A nanobody against (3S)-malyl-CoA thioesterase, side chain by side chain

This nanobody covers a patch of strands and neighboring loops on (3S)-malyl-CoA thioesterase, where exposed hydrophobic side chains lie among arginines and open backbone groups. All structures and binding outcomes here are computed, not measured.

Target sequence: MADENEAPRGELTTRTLAMPSDTNPAGDIFGGWVMSQMDIAGGLAANQISHGRVVTVAVDAMHFIRPVKVGDVLCVYTEVGKVGRTSINVEVEAWALRALSQVREKVIQAEFTYVAVDANGKPRPVTA

Starting nanobody: QVQLQESGGGLVQAGGSLRLSCAASGYTSSIYITVWYRQAPGKEREFVAAILDDGSPGYADSVKGRFTISRDNAKNTVYLQMNSLKPEDTAVYYCAAYVERGDDVKQYWGQGTQVTVSS

Predicted complex (target, then binder):
């Protein structure tokens, strides 16, 4: 039975179709592709908060829950967590909108940490 | 609301060609992905080809090199050019469109068009 209380946390940040070109040799969607989509979304959220360039410095607590299949739309939700002087934690959930059933299912979640940087790539205060 | 209408199906001999059309109407400016699926009798509906909002195409291995997906934004129509058709391409072909709706993504389907490839 589906979990009626399970819903994405945060804001829908990106929506990307899983394509045949994103599969591994076995025909499954490559986990690295999913992780890259999560990083893109997390980076967008962190950029919004810091009003400038950010870089990914850590990915923690990554939980692979369900596979992604060709034809799914990967919906990535972000929620900004702890904001330090230069760092921004972003909770990232990837959900697959299943092509045939129209059911949305959580497939991966992780915590991404970004650092705000200046034009020279050096850490800067998030509020500066 | 988005409505999709497929056309261009029919009976064709092996080695022949057909062009399918998926015409969209309604709130079409919110469509960002269009996908062709097909379903042969007794089989699950399977991915055939997709075109993204930037025009990038993707193809199932079984049709790569034979099928070409394209879009005419002025006509709100996505085409599937099917060349070198084989009997195993026989199926009902469906188009689906993905639409952005606030914090949600919605999928709409056409009614399908029959393609029959005879030997």

Numbering runs sequentially along each chain and follows no antibody scheme. Each variant is built on the best design so far, called the reference, and compared with it.

The first variant pairs P57->V in CDR2 with V105->Y in CDR3. P57 grazes target M19, while V105 rests against target R15 and L97 and hydrogen-bonds through its backbone to target R104. Predicted binding worsens sharply. The variant cannot be placed reliably, and tyrosine may be too large for valine's spot.

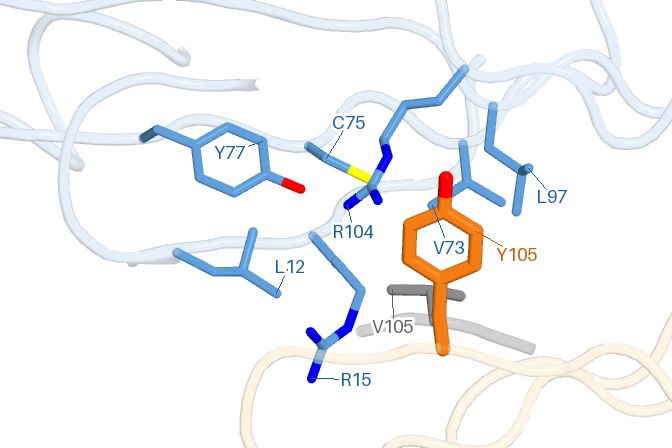
V105->Y near target R15, L97 and R104, with the old side chain gray, the new one orange and target residues blue. Each close-up shows one of several predicted models, with close polar atoms joined by dashes; a bond that most other predictions lack is treated as absent in the text.

A50->Y changes a CDR2 residue that brushes target L17 and M19, and G102->Y a CDR3 residue with no lasting contact. Modelled target engagement is greatly reduced. No dependable binding geometry emerges, perhaps because rings cannot fit where such small residues sat.

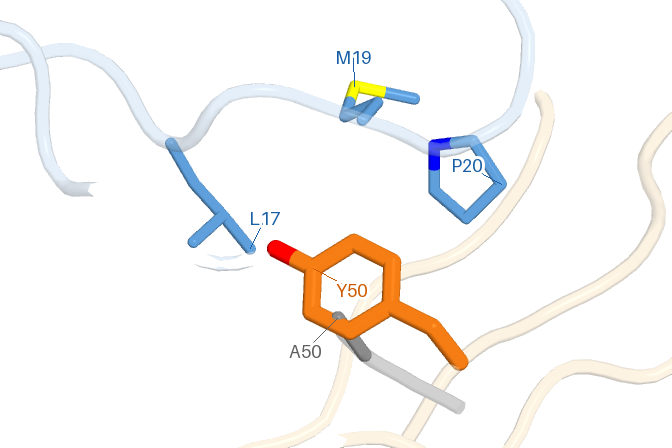
A50->Y beside target L17, M19 and P20.

D103->S and Q107->A both alter CDR3. D103 skims target L12 and Y77, while Q107 hydrogen-bonds to target Q102 and the A99 backbone. Per the model, affinity probably stays about the same. S103 and A107 make backbone hydrogen bonds to target Y77 and Q102 respectively, which may offset the lost glutamine bonds. Neither substitution is kept.

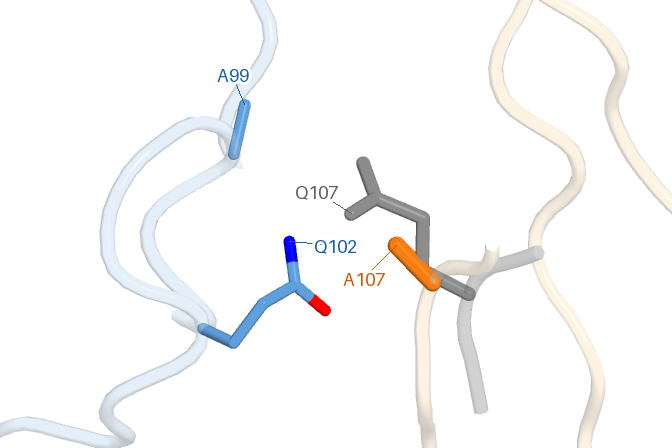
Q107->A with target A99 and Q102.

S56->D adds charge to CDR2 at the edge of target M19, and V105->T alters the valine lying against target R15 and L97. In this variant, the predicted interaction is much weakened. Its placement is uncertain, but burying threonine's hydroxyl in place of a methyl could be costly.

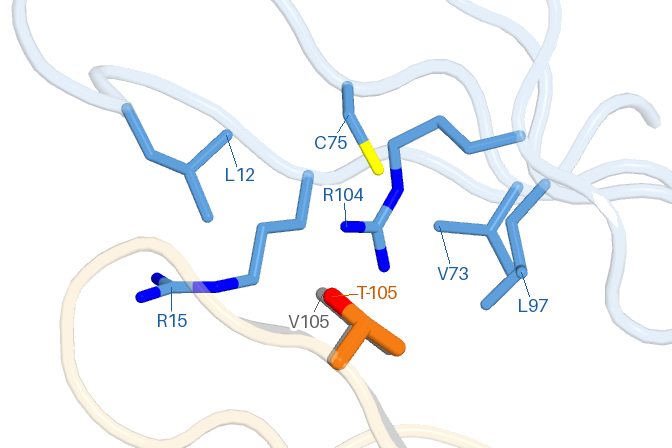
V105->T laid onto the reference pose, near target R15 and L97.

D104->W replaces a CDR3 aspartate salt-bridged to target R104, and Q107->T shortens the partner of target A99 and Q102. For this binder, computed association is strongly disfavored. The new contacts are unclear, though disturbing two polar attachments together is a plausible cause.

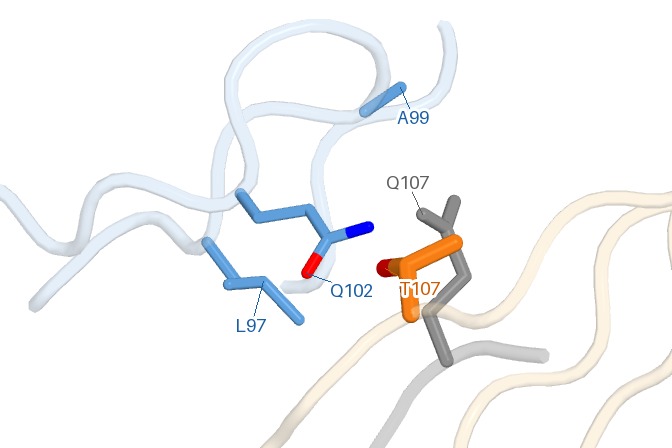
Q107->T near target L97, A99 and Q102.

A50->I enlarges the alanine bordering target L17 and M19, and V105->W the valine on target R15 and L97. With both, the complex is expected to be far less stable. The model finds no convincing arrangement, possibly because of crowding at either site.

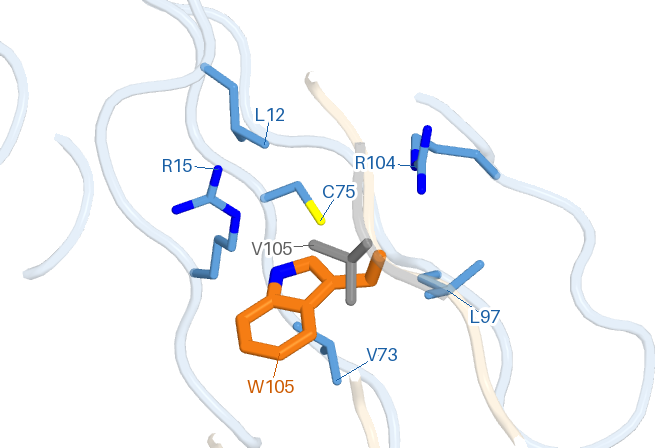
V105->W laid onto the reference pose, among target R15, C75 and L97.

In CDR3, Y98->L accompanies G102->E. Y98 lies against target V73 and L97 and hydrogen-bonds to the target's G71 backbone, while G102 has no regular partner. Predicted binding falls steeply. No trustworthy structure results, but losing tyrosine's reach or glycine's flexibility might be responsible.

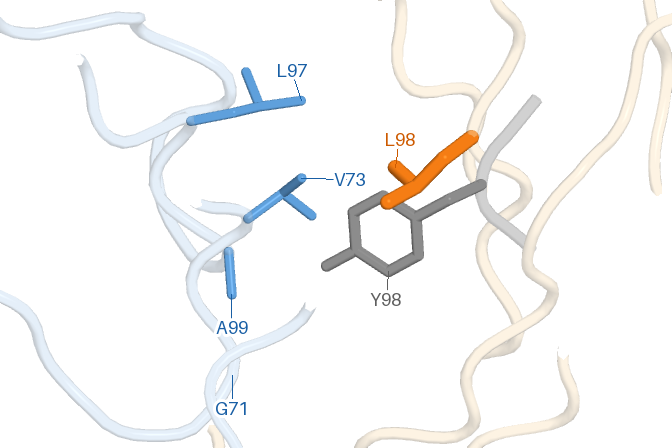
Y98->L with target G71, V73 and L97.

S56->T and G58->E change two CDR2 residues in faint contact with target M19. Computed engagement is reduced relative to the reference. The binder's position is too uncertain for contacts to explain why.

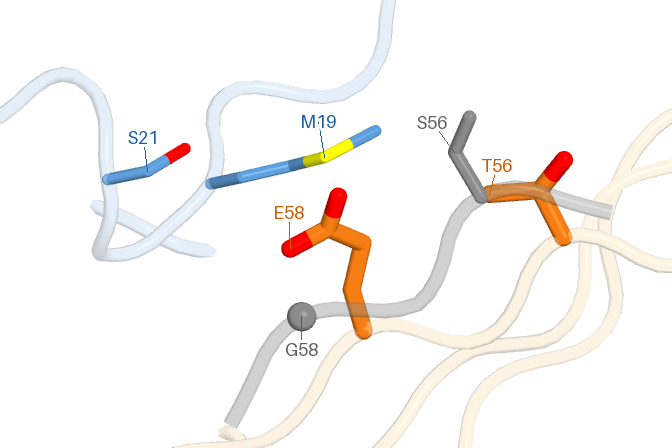
S56->T and G58->E near target M19 and S21.

Also in CDR2, A50->Y is paired with Y59->W. A50 lightly touches target L17 and M19, as Y59 does target P20. According to the model, the pair probably lowers affinity a great deal. No clear pose emerges. Every variant enlarging A50 fares badly, suggesting limited room, although none changes it alone.

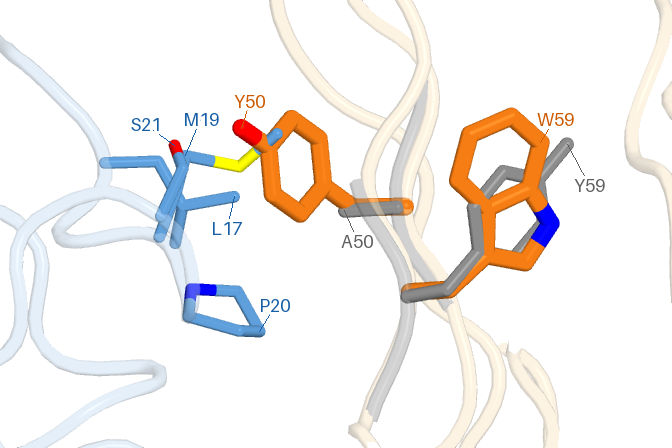
A50->Y and Y59->W laid onto the reference pose, by target L17, M19 and P20.

V35->W replaces a CDR1 contact with target L17, and K106->Y a CDR3 lysine with no consistent partner. The modelled interaction is greatly weakened. The variant has no reliable placement, and tryptophan may overfill the space against target L17.

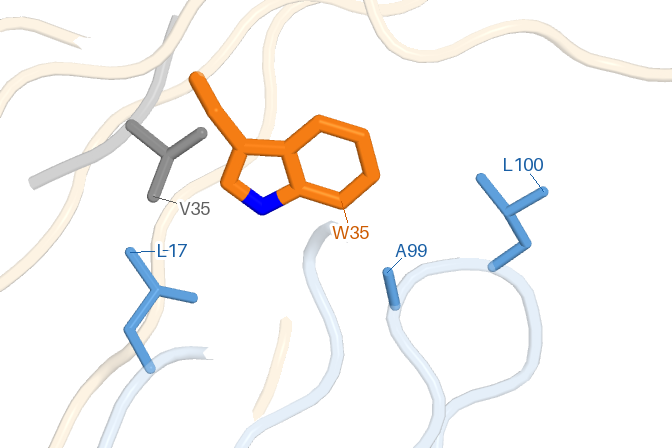
V35->W with target L17, A99 and L100.

L52->Q changes a CDR2 leucine resting on target L17 and M19, while D103->R reverses a charge close to target L12 and Y77. For the binder carrying both, predicted association is strongly favored, and it becomes the reference.

Q52 keeps leucine's packing and adds a hydrogen bond to the target's L17 backbone. R103 reaches the backbone of target P8 and G10, and its own backbone bonds to target Y77. Binder I33 gains contact with target V73, while binder Y98 loses its bond to target G71. Amide and guanidinium groups suit exposed backbone, which likely explains the gain, though the credit cannot be divided.

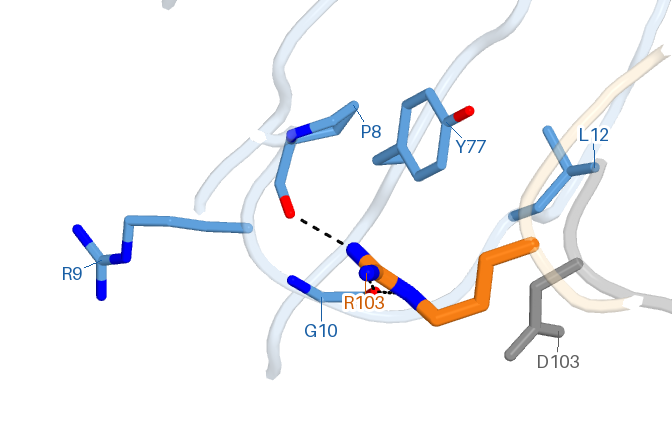
D103->R with target P8, G10 and Y77.

D104->Y gives up the salt bridge to target R104, and K106->Y replaces the unengaged lysine. With these substitutions, the complex is expected to be far more stable, and both are carried forward.

Y104 lies against target P8 and R104, while Y106 only brushes that arginine. Binder Y37 loses contact with target A99. An aromatic face can cover both proline and arginine, and may be worth more here than an exposed salt bridge. The contacts point toward Y104, but it is not tested alone.

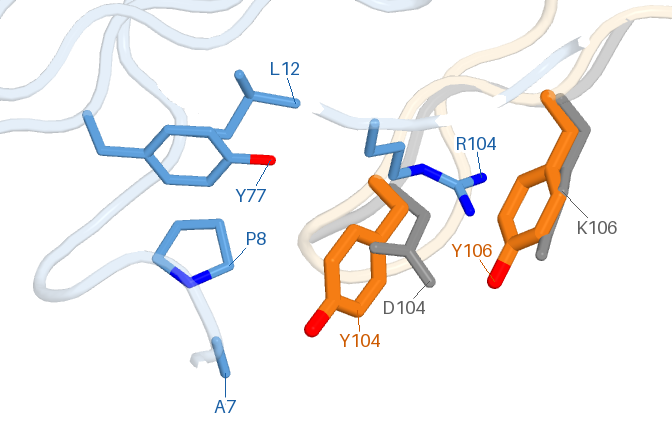
D104->Y and K106->Y near target P8 and R104.

Y32->H changes the CDR1 ring against target R15, and P57->I the proline grazing target M19. Predicted binding improves, making this the new reference. H32 still meets that arginine and I57 still grazes the methionine, so the contacts do not explain the gain.

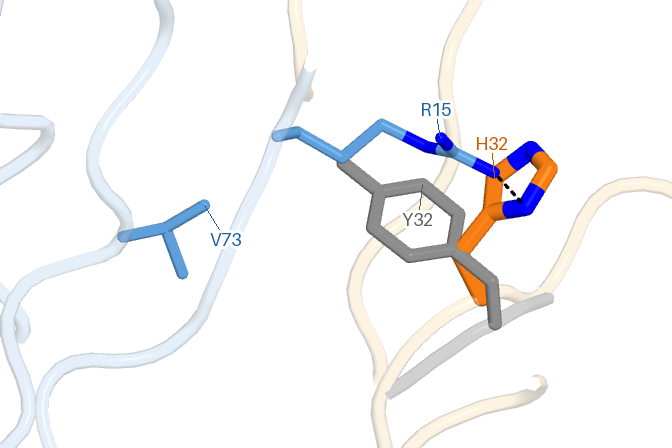
Y32->H with target R15 and V73.

I33->V trims a CDR1 residue touching target L17 and V73. V105->K replaces the valine now nestled among target R15, C75 and L97. Modelled engagement drops far below the reference. The geometry is unresolved, but lysine would probably bring positive charge into a greasy site beside an arginine.

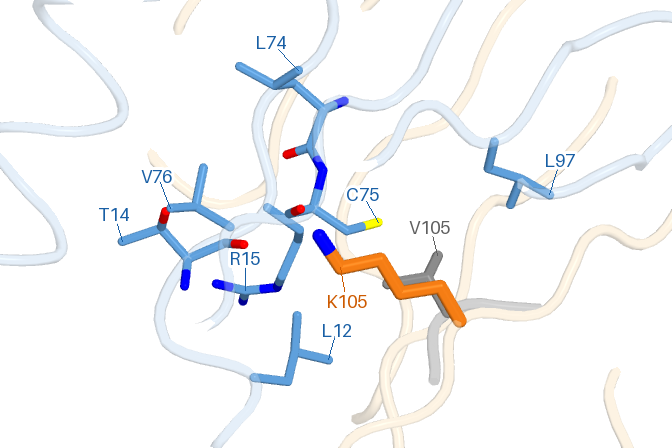
V105->K laid onto the reference pose, near target R15, C75 and L97.

G58->M adds a side chain where glycine skims target M19, and V105->I adds one carbon against target R15, C75 and L97. Per the model, affinity probably falls sharply. M58 contacts target M19 and P20, and I105 adds target L12. However, binder V35 and F47 both lose target L17, and F47 also loses target V70. The extra bulk may gain local contacts by shifting the rest of the interface.

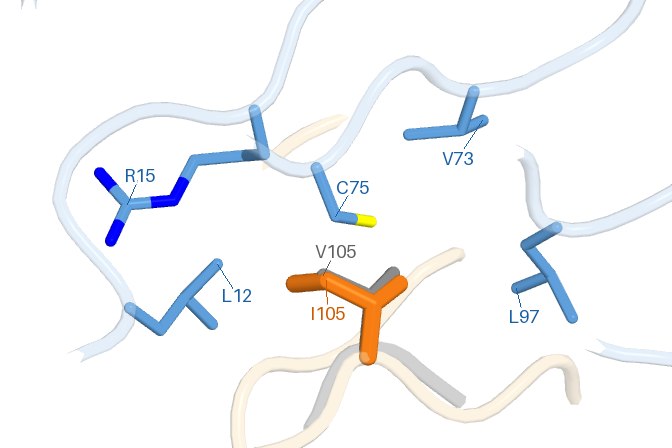
V105->I among target L12, R15, C75 and L97.

R103->W replaces the arginine bonded to target P8 and G10, and V105->W the valine against target R15, C75 and L97. The computed interaction is much weakened. W103 lies on target A7 and P8 without arginine's side-chain bonds, and W105 adds target V73 but loses the backbone bond to target R104. Binder Y98 regains target G71, while binder R45 leaves target L100. The added packing apparently cannot repay these losses.

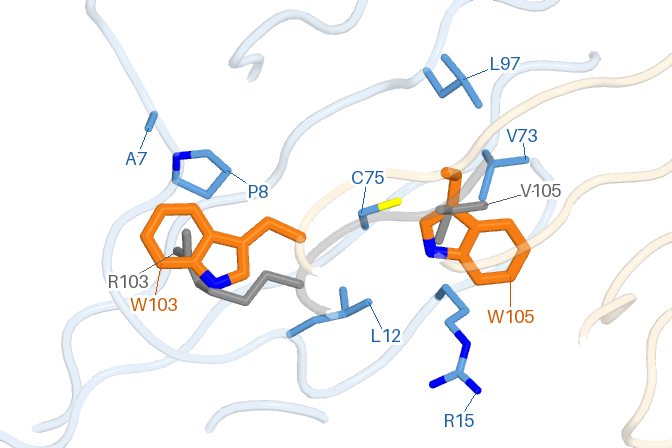
R103->W and V105->W with target A7, P8, R15 and V73.

Y98->I removes the ring on target V73 and L97, and Q107->T shortens the glutamine bonded to target A99 and Q102. For this binder, predicted association is disfavored relative to the reference. Of those partners, I98 keeps only V73 and T107 only Q102, and binder I33 loses target V73. Both replacements seem too short to span their sites.

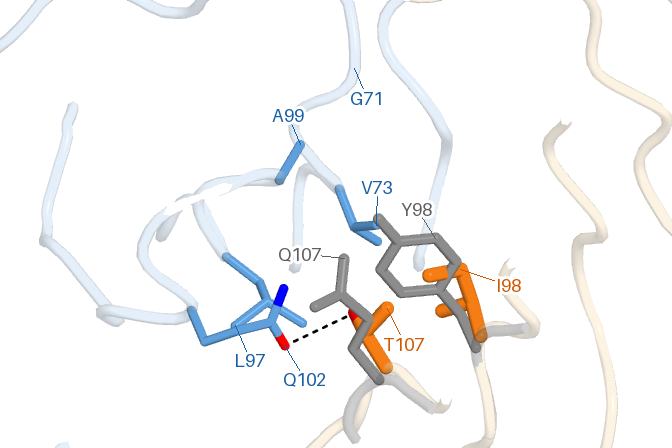
Y98->I and Q107->T near target V73, L97, A99 and Q102.

The best design overall carries Y32->H, L52->Q, P57->I, D103->R, D104->Y and K106->Y. Its interface is confidently modelled, and its predicted binding is far better than the starting nanobody's.

Final sequence: QVQLQESGGGLVQAGGSLRLSCAASGYTSSIHITVWYRQAPGKEREFVAAIQDDGSIGYADSVKGRFTISRDNAKNTVYLQMNSLKPEDTAVYYCAAYVERGRYVYQYWGQGTQVTVSS

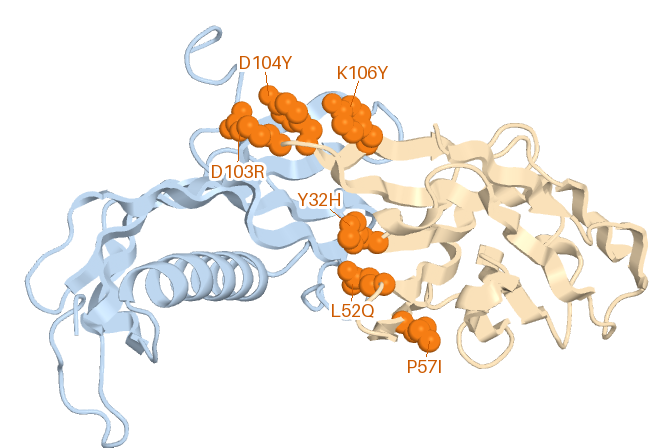
The final complex, with the target pale blue, the binder pale orange and side chains that differ from the start as orange spheres.

The predictions favor a closely fitted hydrophobic center. Binder I33, V35 and F47 cover target L17, binder Y98 spans target V73 and L97, and framework R45 and W109 meet target L100. Target R15 is flanked by binder H32, a salt-bridging E100 and a compact V105. Around this center, they favor long polar side chains that reach target backbone, as Q52, R103 and Q107 do, and a tyrosine at binder position 104 against target P8 and R104.

The predictions argue against extra bulk at binder positions 35, 50 and 58, and against aliphatic replacements for Y98. Above all they favor keeping V105, since every variant making it larger, polar or charged ranks far lower. Because the substitutions come in pairs, each of these single-position preferences remains an inference.